Our target was a UPF0033 domain-containing protein from Asticcacaulis.

Here was its sequence: MTNLTKYIVDARGHRCPVPTLRLRKRLEETSQGTVVILWVDDPMAKVDVPHFCNKNNYIITSFNFEGDFMTFAVTRSGAD

And here was the starting binder, a nanobody, numbered sequentially along its chain: EVQLVESGGGLVQAGGSLRLSCVASGITLADHQIAWYRQPPGNERDWVATISSTGTVYADSVKGRFTVSRDNAKNTLYLQMNSLEPEDTATYYCWDFLAGIWGQGTLVTVSS

In silico complex, binder last:
Amino acid sequence: MTNLTKYIVDARGHRCPVPTLRLRKRLEETSQGTVVILWVDDPMAKVDVPHFCNKNNYIITSFNFEGDFMTFAVTRSGAD
Amino acid sequence: EVQLVESGGGLVQAGGSLRLSCVASGITLADHQIAWYRQPPGNERDWVATISSTGTVYADSVKGRFTVSRDNAKNTLYLQMNSLEPEDTATYYCWDFLAGIWGQGTLVTVSS
Repeated sequence: MTNLTKYIVDARGHRCPVPTLRLRKRLEETSQGTVVILWVDDPMAKVDVPHFCNKNNYIITSFNFEGDFMTFAVTRSGAD
Repeated sequence: EVQLVESGGGLVQAGGSLRLSCVASGITLADHQIAWYRQPPGNERDWVATISSTGTVYADSVKGRFTVSRDNAKNTLYLQMNSLEPEDTATYYCWDFLAGIWGQGTLVTVSS
């Protein structure tokens, strides 16, 4: 079974640039093609995370609201 | 003004095919990450696929049946849907992650 907590980056309670920096660190630490889930509650993340992903060629596979926070599922370029 | 306009929805029998279009204005689609989402009746929107400059990824539920393509000259994104099932019934939307803009949606109904 896959350990899903390895792929979750909880950045709730933090503001830019912490959520995107933690996301990048985890993406660099996992194999290419792995989906990493970012949890974030900074209101600016709706804008900041997509721009960060586009600049770094990360592909967003999911964006959701979970009531009090947002989630982004992100993978590195060339993922399947 | 940024706009996304979906079209091509309709009624189709199970096993059939449809191609949806998403025409963009105010942006260049090739420079943006664009997703297809769908909202089944009475449910939340579900992610279907994302196309970026470096690749395309699909939800597991549609892999092998749906294909995303882009015509840069027409600034249009397509969703080719094959082997349609009743569970694919939904309003389909395109979404621009950078602009934060939805289209109005196009309804797809798959009958058994």

Every structure and binding outcome here came from prediction, and nothing was measured.

## Round 1: G55R

We began in the binder's CDR2 loop with G55R, at a glycine that only grazed the target's I59. Against the parent sequence, meaning the best design so far, predicted binding was about equivalent. The arginine reached the target's S77, while the binder's V57 lost contact with target T61. Perhaps gain and loss cancelled out. The edit was not kept.

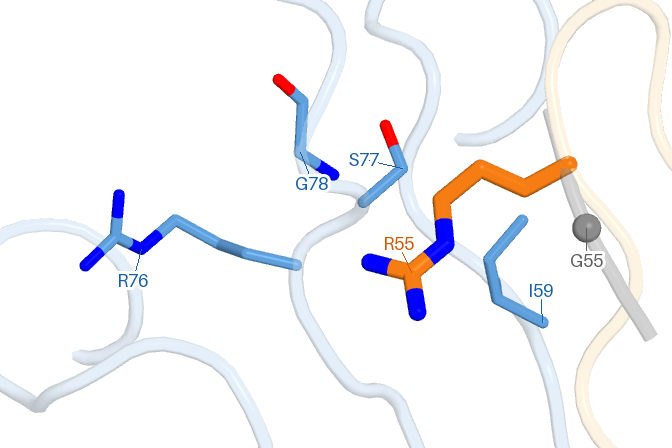
G55R, with the old residue in gray, the new side chain in orange, and target residues I59, R76, S77 and G78 in blue. Dashes in these pictures mark polar contacts in a single prediction; the text follows the consensus of the predictions, so the two can differ.

## Round 2: T54M

Next door, T54M replaced a threonine that rested against N57, in a loop of the target. With the binder carrying methionine, its predicted affinity held roughly steady. The variant could not be placed reliably, so its contacts were unknown, but the result suggested that threonine was not essential here. The parent sequence stayed as it was.

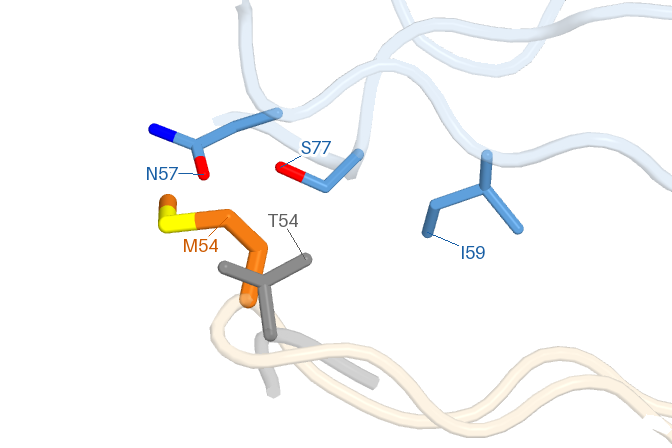
T54M beside the target's N57, I59 and S77.

## Round 3: Q33H

Q33H took us to CDR1, where the glutamine hydrogen-bonded to the backbone of the target's Y58 and I60 and lay against I59. Once the binder acquired histidine, the complex was predicted to be less stable, so glutamine stayed. No trustworthy pose emerged. Histidine can form hydrogen bonds too, but its rigid ring probably could not match the reach and geometry of glutamine's amide.

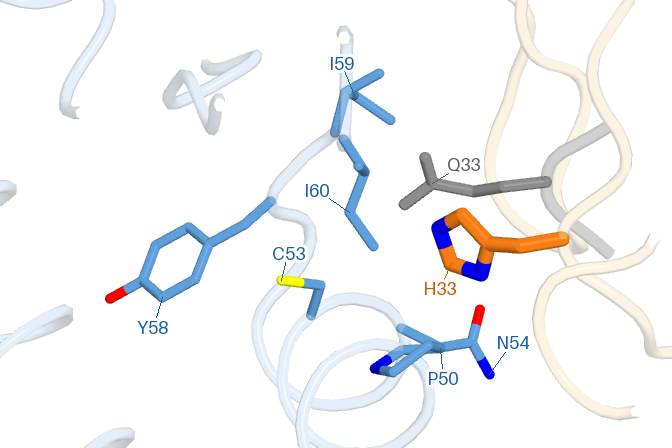
Q33H with target residues P50, C53, N54, Y58, I59 and I60.

## Round 4: A30S

Also in CDR1, A30S added a hydroxyl to an alanine that had no lasting contact with the target. Compared with the parent sequence, modelled binding was much the same. The serine found no consistent partner either, which was presumably why it made so little difference. Alanine remained.

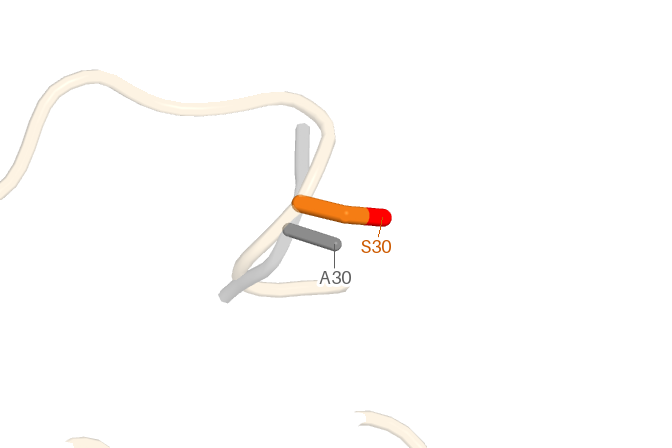
A30S, with no target residue near enough to be drawn.

## Round 5: T50I

T50I changed a CDR2 threonine that sat against the target's I59 and I60 and hydrogen-bonded to the I60 backbone. With isoleucine in place, predicted affinity fell, and the edit was dropped. The new contacts were uncertain. Both side chains branch at the same carbon, but isoleucine is larger and has no hydroxyl, so a lost hydrogen bond, crowding or both could have been responsible.

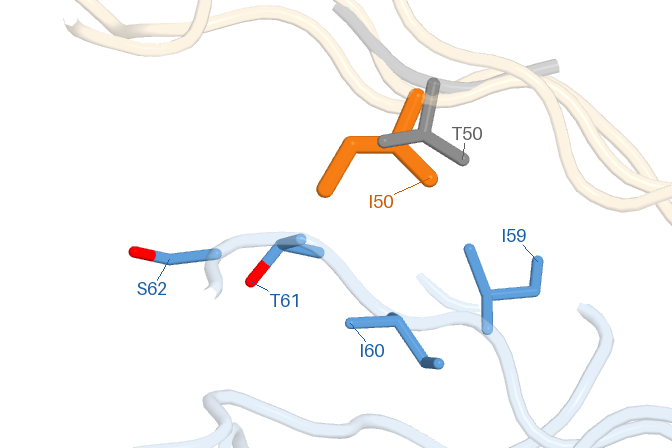
T50I laid onto the earlier design's pose, with target residues I59, I60, T61 and S62.

## Round 6: L98R

Over in CDR3, L98R replaced a leucine that leaned on P50 and H51 in a target helix. The modelled complex became less stable, and leucine was retained. There was no dependable picture of the arginine. A plausible reading was that the proline and histidine rings suited a nonpolar neighbor better than a charge, which is costly to shield from water.

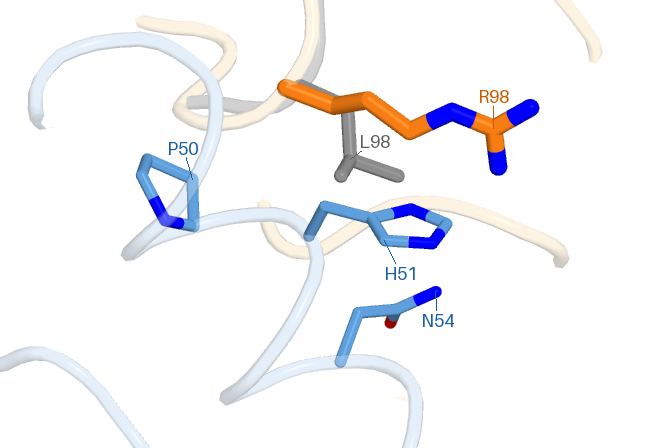
L98R near the target's P50, H51 and N54.

## Round 7: V57F

V57F put an aromatic ring where a CDR2 valine touched I59 and T61 on a target strand. Against the parent sequence, computed binding was weaker, so valine stayed. The variant's placement was unresolved. Both residues are hydrophobic, which pointed to size or shape: the ring may have been too much for a space that suited compact valine.

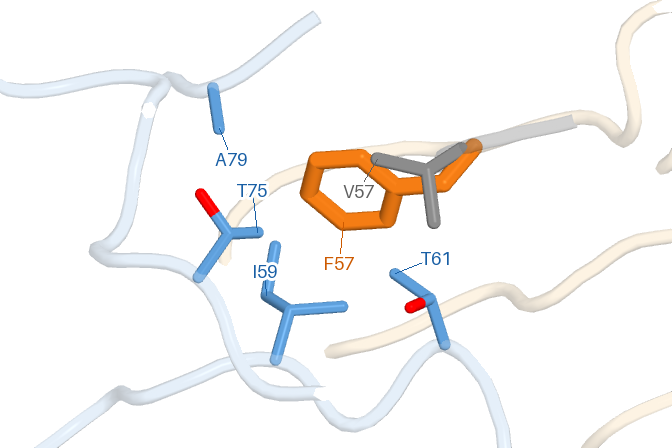
V57F superimposed on the earlier design's pose, with target residues I59, T61, T75 and A79.

## Round 8: F97D

F97D exchanged a CDR3 phenylalanine that nestled against the target's P50 and I60. When the binder carried aspartate, its expected affinity dropped, and the edit was discarded. The prediction gave no firm arrangement to inspect. Most likely, a short, charged side chain was a poor substitute for a broad ring beside these nonpolar residues.

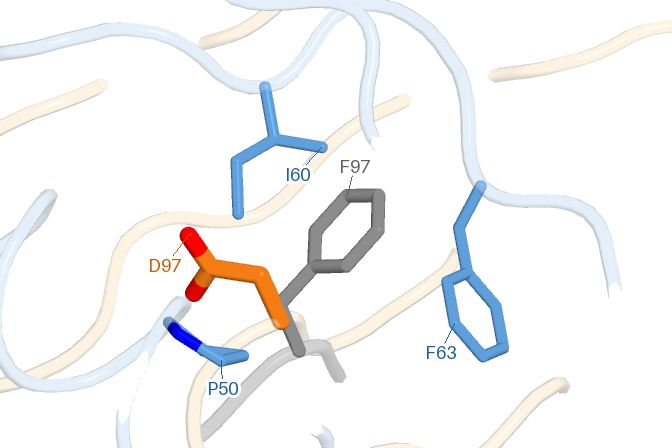
F97D with the target's P50, I60 and F63.

## Round 9: T54S

T54S trimmed a methyl group from the CDR2 threonine that touched the target's N57. The complex was predicted to be about as stable as before. Serine made only glancing contact with target residues N57, I59, S77 and D80. Since both a longer and a shorter side chain had been tolerated, this position seemed to contribute little. The parent sequence kept its threonine.

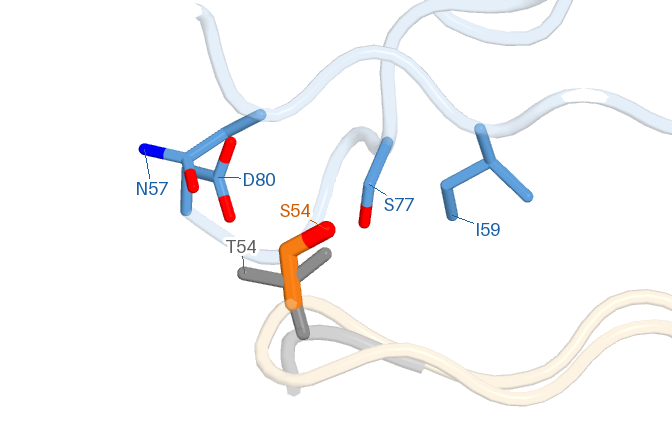
T54S among target residues N57, I59, S77 and D80.

## Round 10: Q33L

Q33L put a nonpolar side chain in place of the CDR1 glutamine, which touched the target's I59 and bonded to the backbone of Y58 and I60. Relative to the parent sequence, predicted binding was weaker, and glutamine was kept. Leucine's contacts could not be established, but its side chain cannot form hydrogen bonds. Taken with the histidine result, this suggested that the strand needed polar groups in a particular geometry.

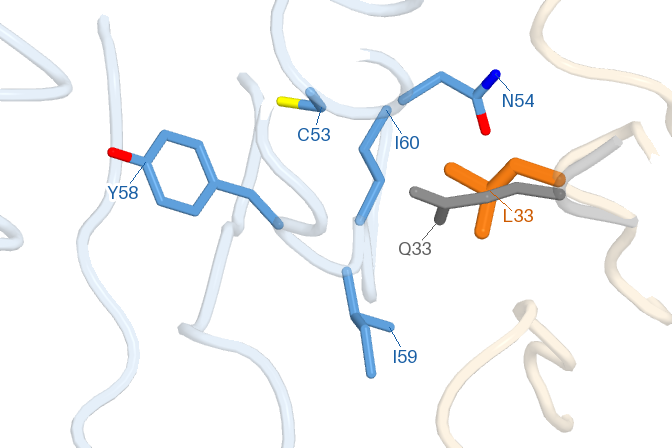
Q33L laid onto the earlier design's pose, with target residues C53, N54, Y58, I59 and I60.

## Round 11: S52F

S52F enlarged a CDR2 serine that just brushed the target's I59. With phenylalanine there, the binder's computed affinity declined, so serine remained. No reliable pose was available. A ring beside an isoleucine can make good hydrophobic contact, but there may have been no room for one without disturbing the loop or its approach to the strand.

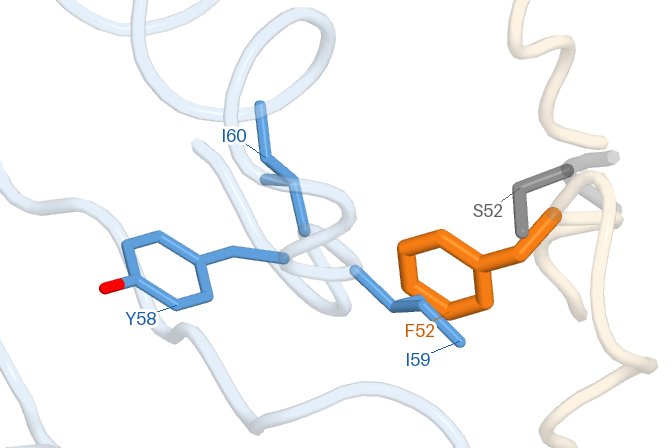
S52F overlaid on the earlier design's pose, with the target's Y58, I59 and I60.

## Round 12: L98F

L98F swapped the CDR3 leucine lying against the target's P50 and H51 for an aromatic residue. The modelled complex was roughly as stable as before, and the edit was not adopted. Where the ring sat was unclear. Set beside the arginine result, this hinted that the position could accept extra bulk as long as it was nonpolar.

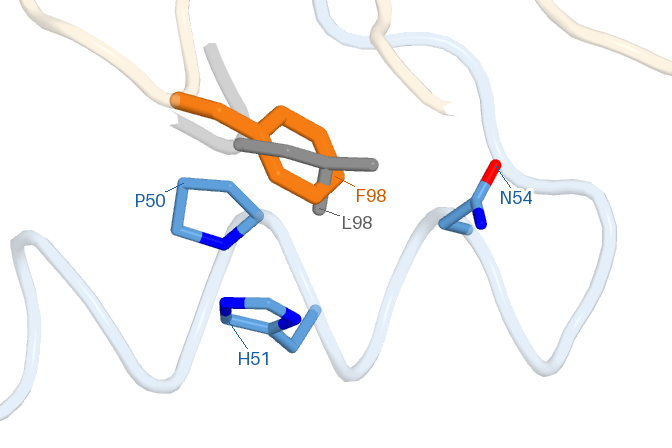
L98F beside target residues P50, H51 and N54.

## Round 13: F97L

F97L put leucine where the CDR3 phenylalanine met the target's P50 and I60. Against the parent sequence, modelled binding was weaker, and the edit was set aside. The structure was too uncertain to read contacts from. Because leucine, like aspartate, had fallen short, being hydrophobic seemed insufficient here, and the ring's reach or flat face probably mattered.

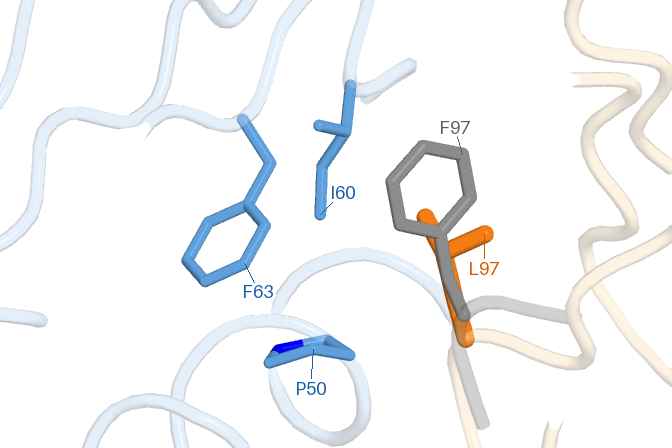
F97L near target residues P50, I60 and F63.

## Round 14: F97Y

F97Y added a hydroxyl to that same ring, the one touching the target's P50 and I60. With the binder carrying tyrosine, its predicted affinity rose, and this became the new parent sequence.

The tyrosine preserved both contacts and added a hydrogen bond to the backbone of target I60. That offered an explanation for all the edits at this position: aspartate and leucine gave up the ring, whereas tyrosine kept it and brought a polar tip to the strand.

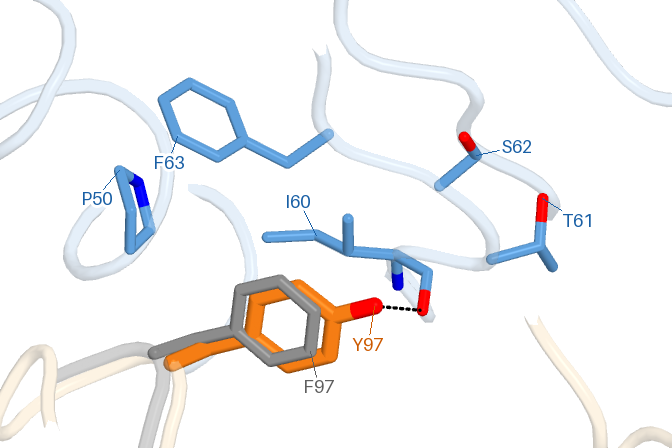
F97Y with target residues P50, I60, T61, S62 and F63.

## Round 15: V57L

With Y97 now in the binder, V57L lengthened the CDR2 valine, which in this design rested on the target's I59. The complex was predicted to be less stable, so valine stayed. Leucine could not be located with confidence. It and phenylalanine are both larger than valine and lack its branch next to the backbone, so a tight requirement for size or shape seemed likely.

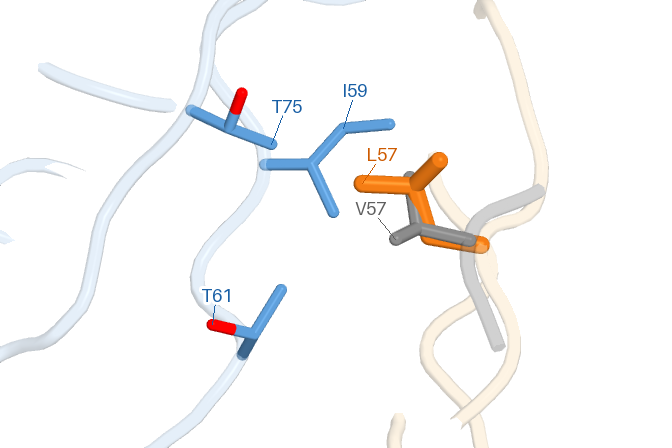
V57L beside the target's I59, T61 and T75.

## Round 16: L98M

L98M replaced the CDR3 leucine, which by now touched the target's N54 as well as P50 and H51. Compared with the parent sequence, computed binding was stronger, and M98 was carried forward alongside Y97.

Methionine touched the same target residues, while the binder's framework residue W47 lost its hydrogen bond to the backbone of target T61. The contacts therefore did not explain the gain. Possibly a flexible, unbranched, nonpolar chain fitted the helix surface more closely than leucine or phenylalanine, without the cost of arginine's charge.

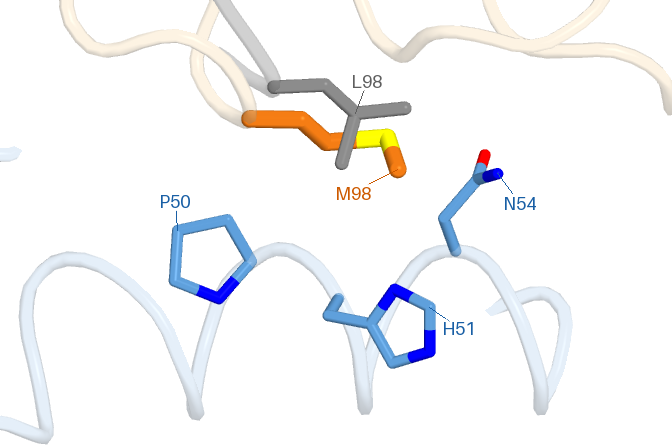
L98M with the target's P50, H51 and N54.

## Round 17: G100Y

G100Y placed a large side chain on a CDR3 glycine that had no persistent contact with the target. When the binder carried this tyrosine, its predicted affinity rose sharply, and the edit joined the parent sequence.

Y100 lay against the target's K46 and F63 and hydrogen-bonded to the K46 backbone. The interface also shifted elsewhere. The binder's Y97 traded its hydrogen bond to the target's I60 backbone for bonds to the backbone of T61 and S62, and came to rest against T61. Meanwhile, binder Q33 lost its packing with target I59, and binder W95 lost its packing with target F63. The large gain probably came from covering additional target surface, perhaps helped by the resettling of Y97.

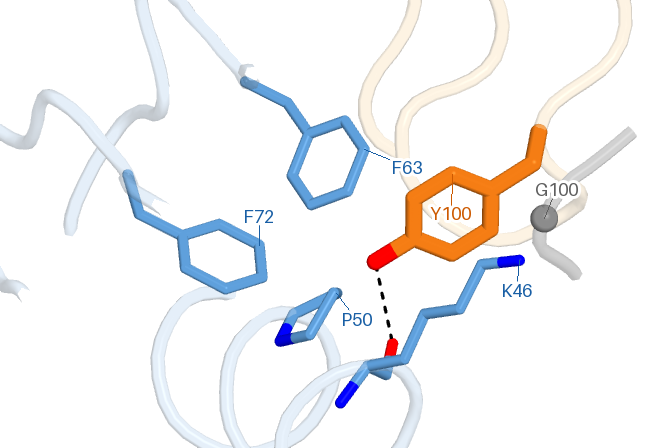
G100Y with target residues K46, P50, F63 and F72.

## What the predictions favored

The best design carried F97Y, L98M and G100Y. It was predicted to bind far better than the starting nanobody, and its interface was modelled with confidence.

Its sequence was: EVQLVESGGGLVQAGGSLRLSCVASGITLADHQIAWYRQPPGNERDWVATISSTGTVYADSVKGRFTVSRDNAKNTLYLQMNSLEPEDTATYYCWDYMAYIWGQGTLVTVSS

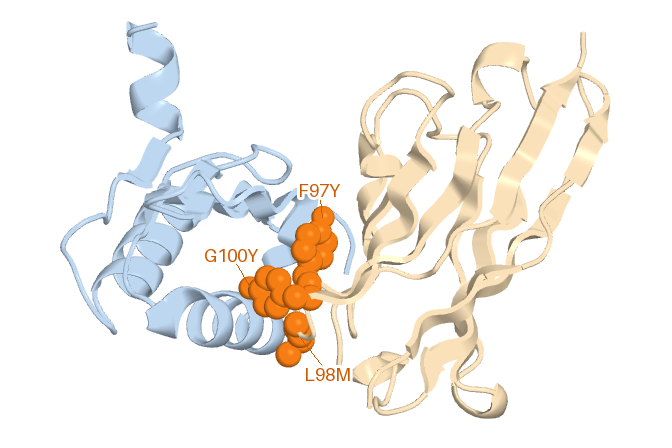
The whole final complex, with the target in pale blue, the binder in pale orange, and the side chains changed by F97Y, L98M and G100Y as orange spheres.

So what did this target want? The predictions favored side chains that could hydrogen-bond to its backbone, especially along the strand from Y58 to F63. In the final model, the binder's Q33 bonded to target Y58 and I60, its T50 to target I60, and its Y97 to target T61 and S62. That argued for glutamine at binder position 33, threonine at 50 and a hydroxyl-bearing ring at 97. Alongside them, compact V57 and framework W47 rested on the target's I59 and T61, respectively.

On the target's helical surface, the predictions favored a flexible, nonpolar methionine at binder position 98, against H51 and N54. They strongly favored tyrosine at binder position 100, spanning the target's K46 and F63. The backbone of the binder's D31 also bonded to target N54, though neither D31 nor W47 was ever edited.

The edits tried at binder positions 30, 54 and 55 made little predicted difference. The changes to avoid, on this evidence, were extra bulk at 52 or 57, charged residues like aspartate at 97 or arginine at 98, loss of the ring at 97, and replacement of the side chains at 33 and 50 that reached the target's backbone.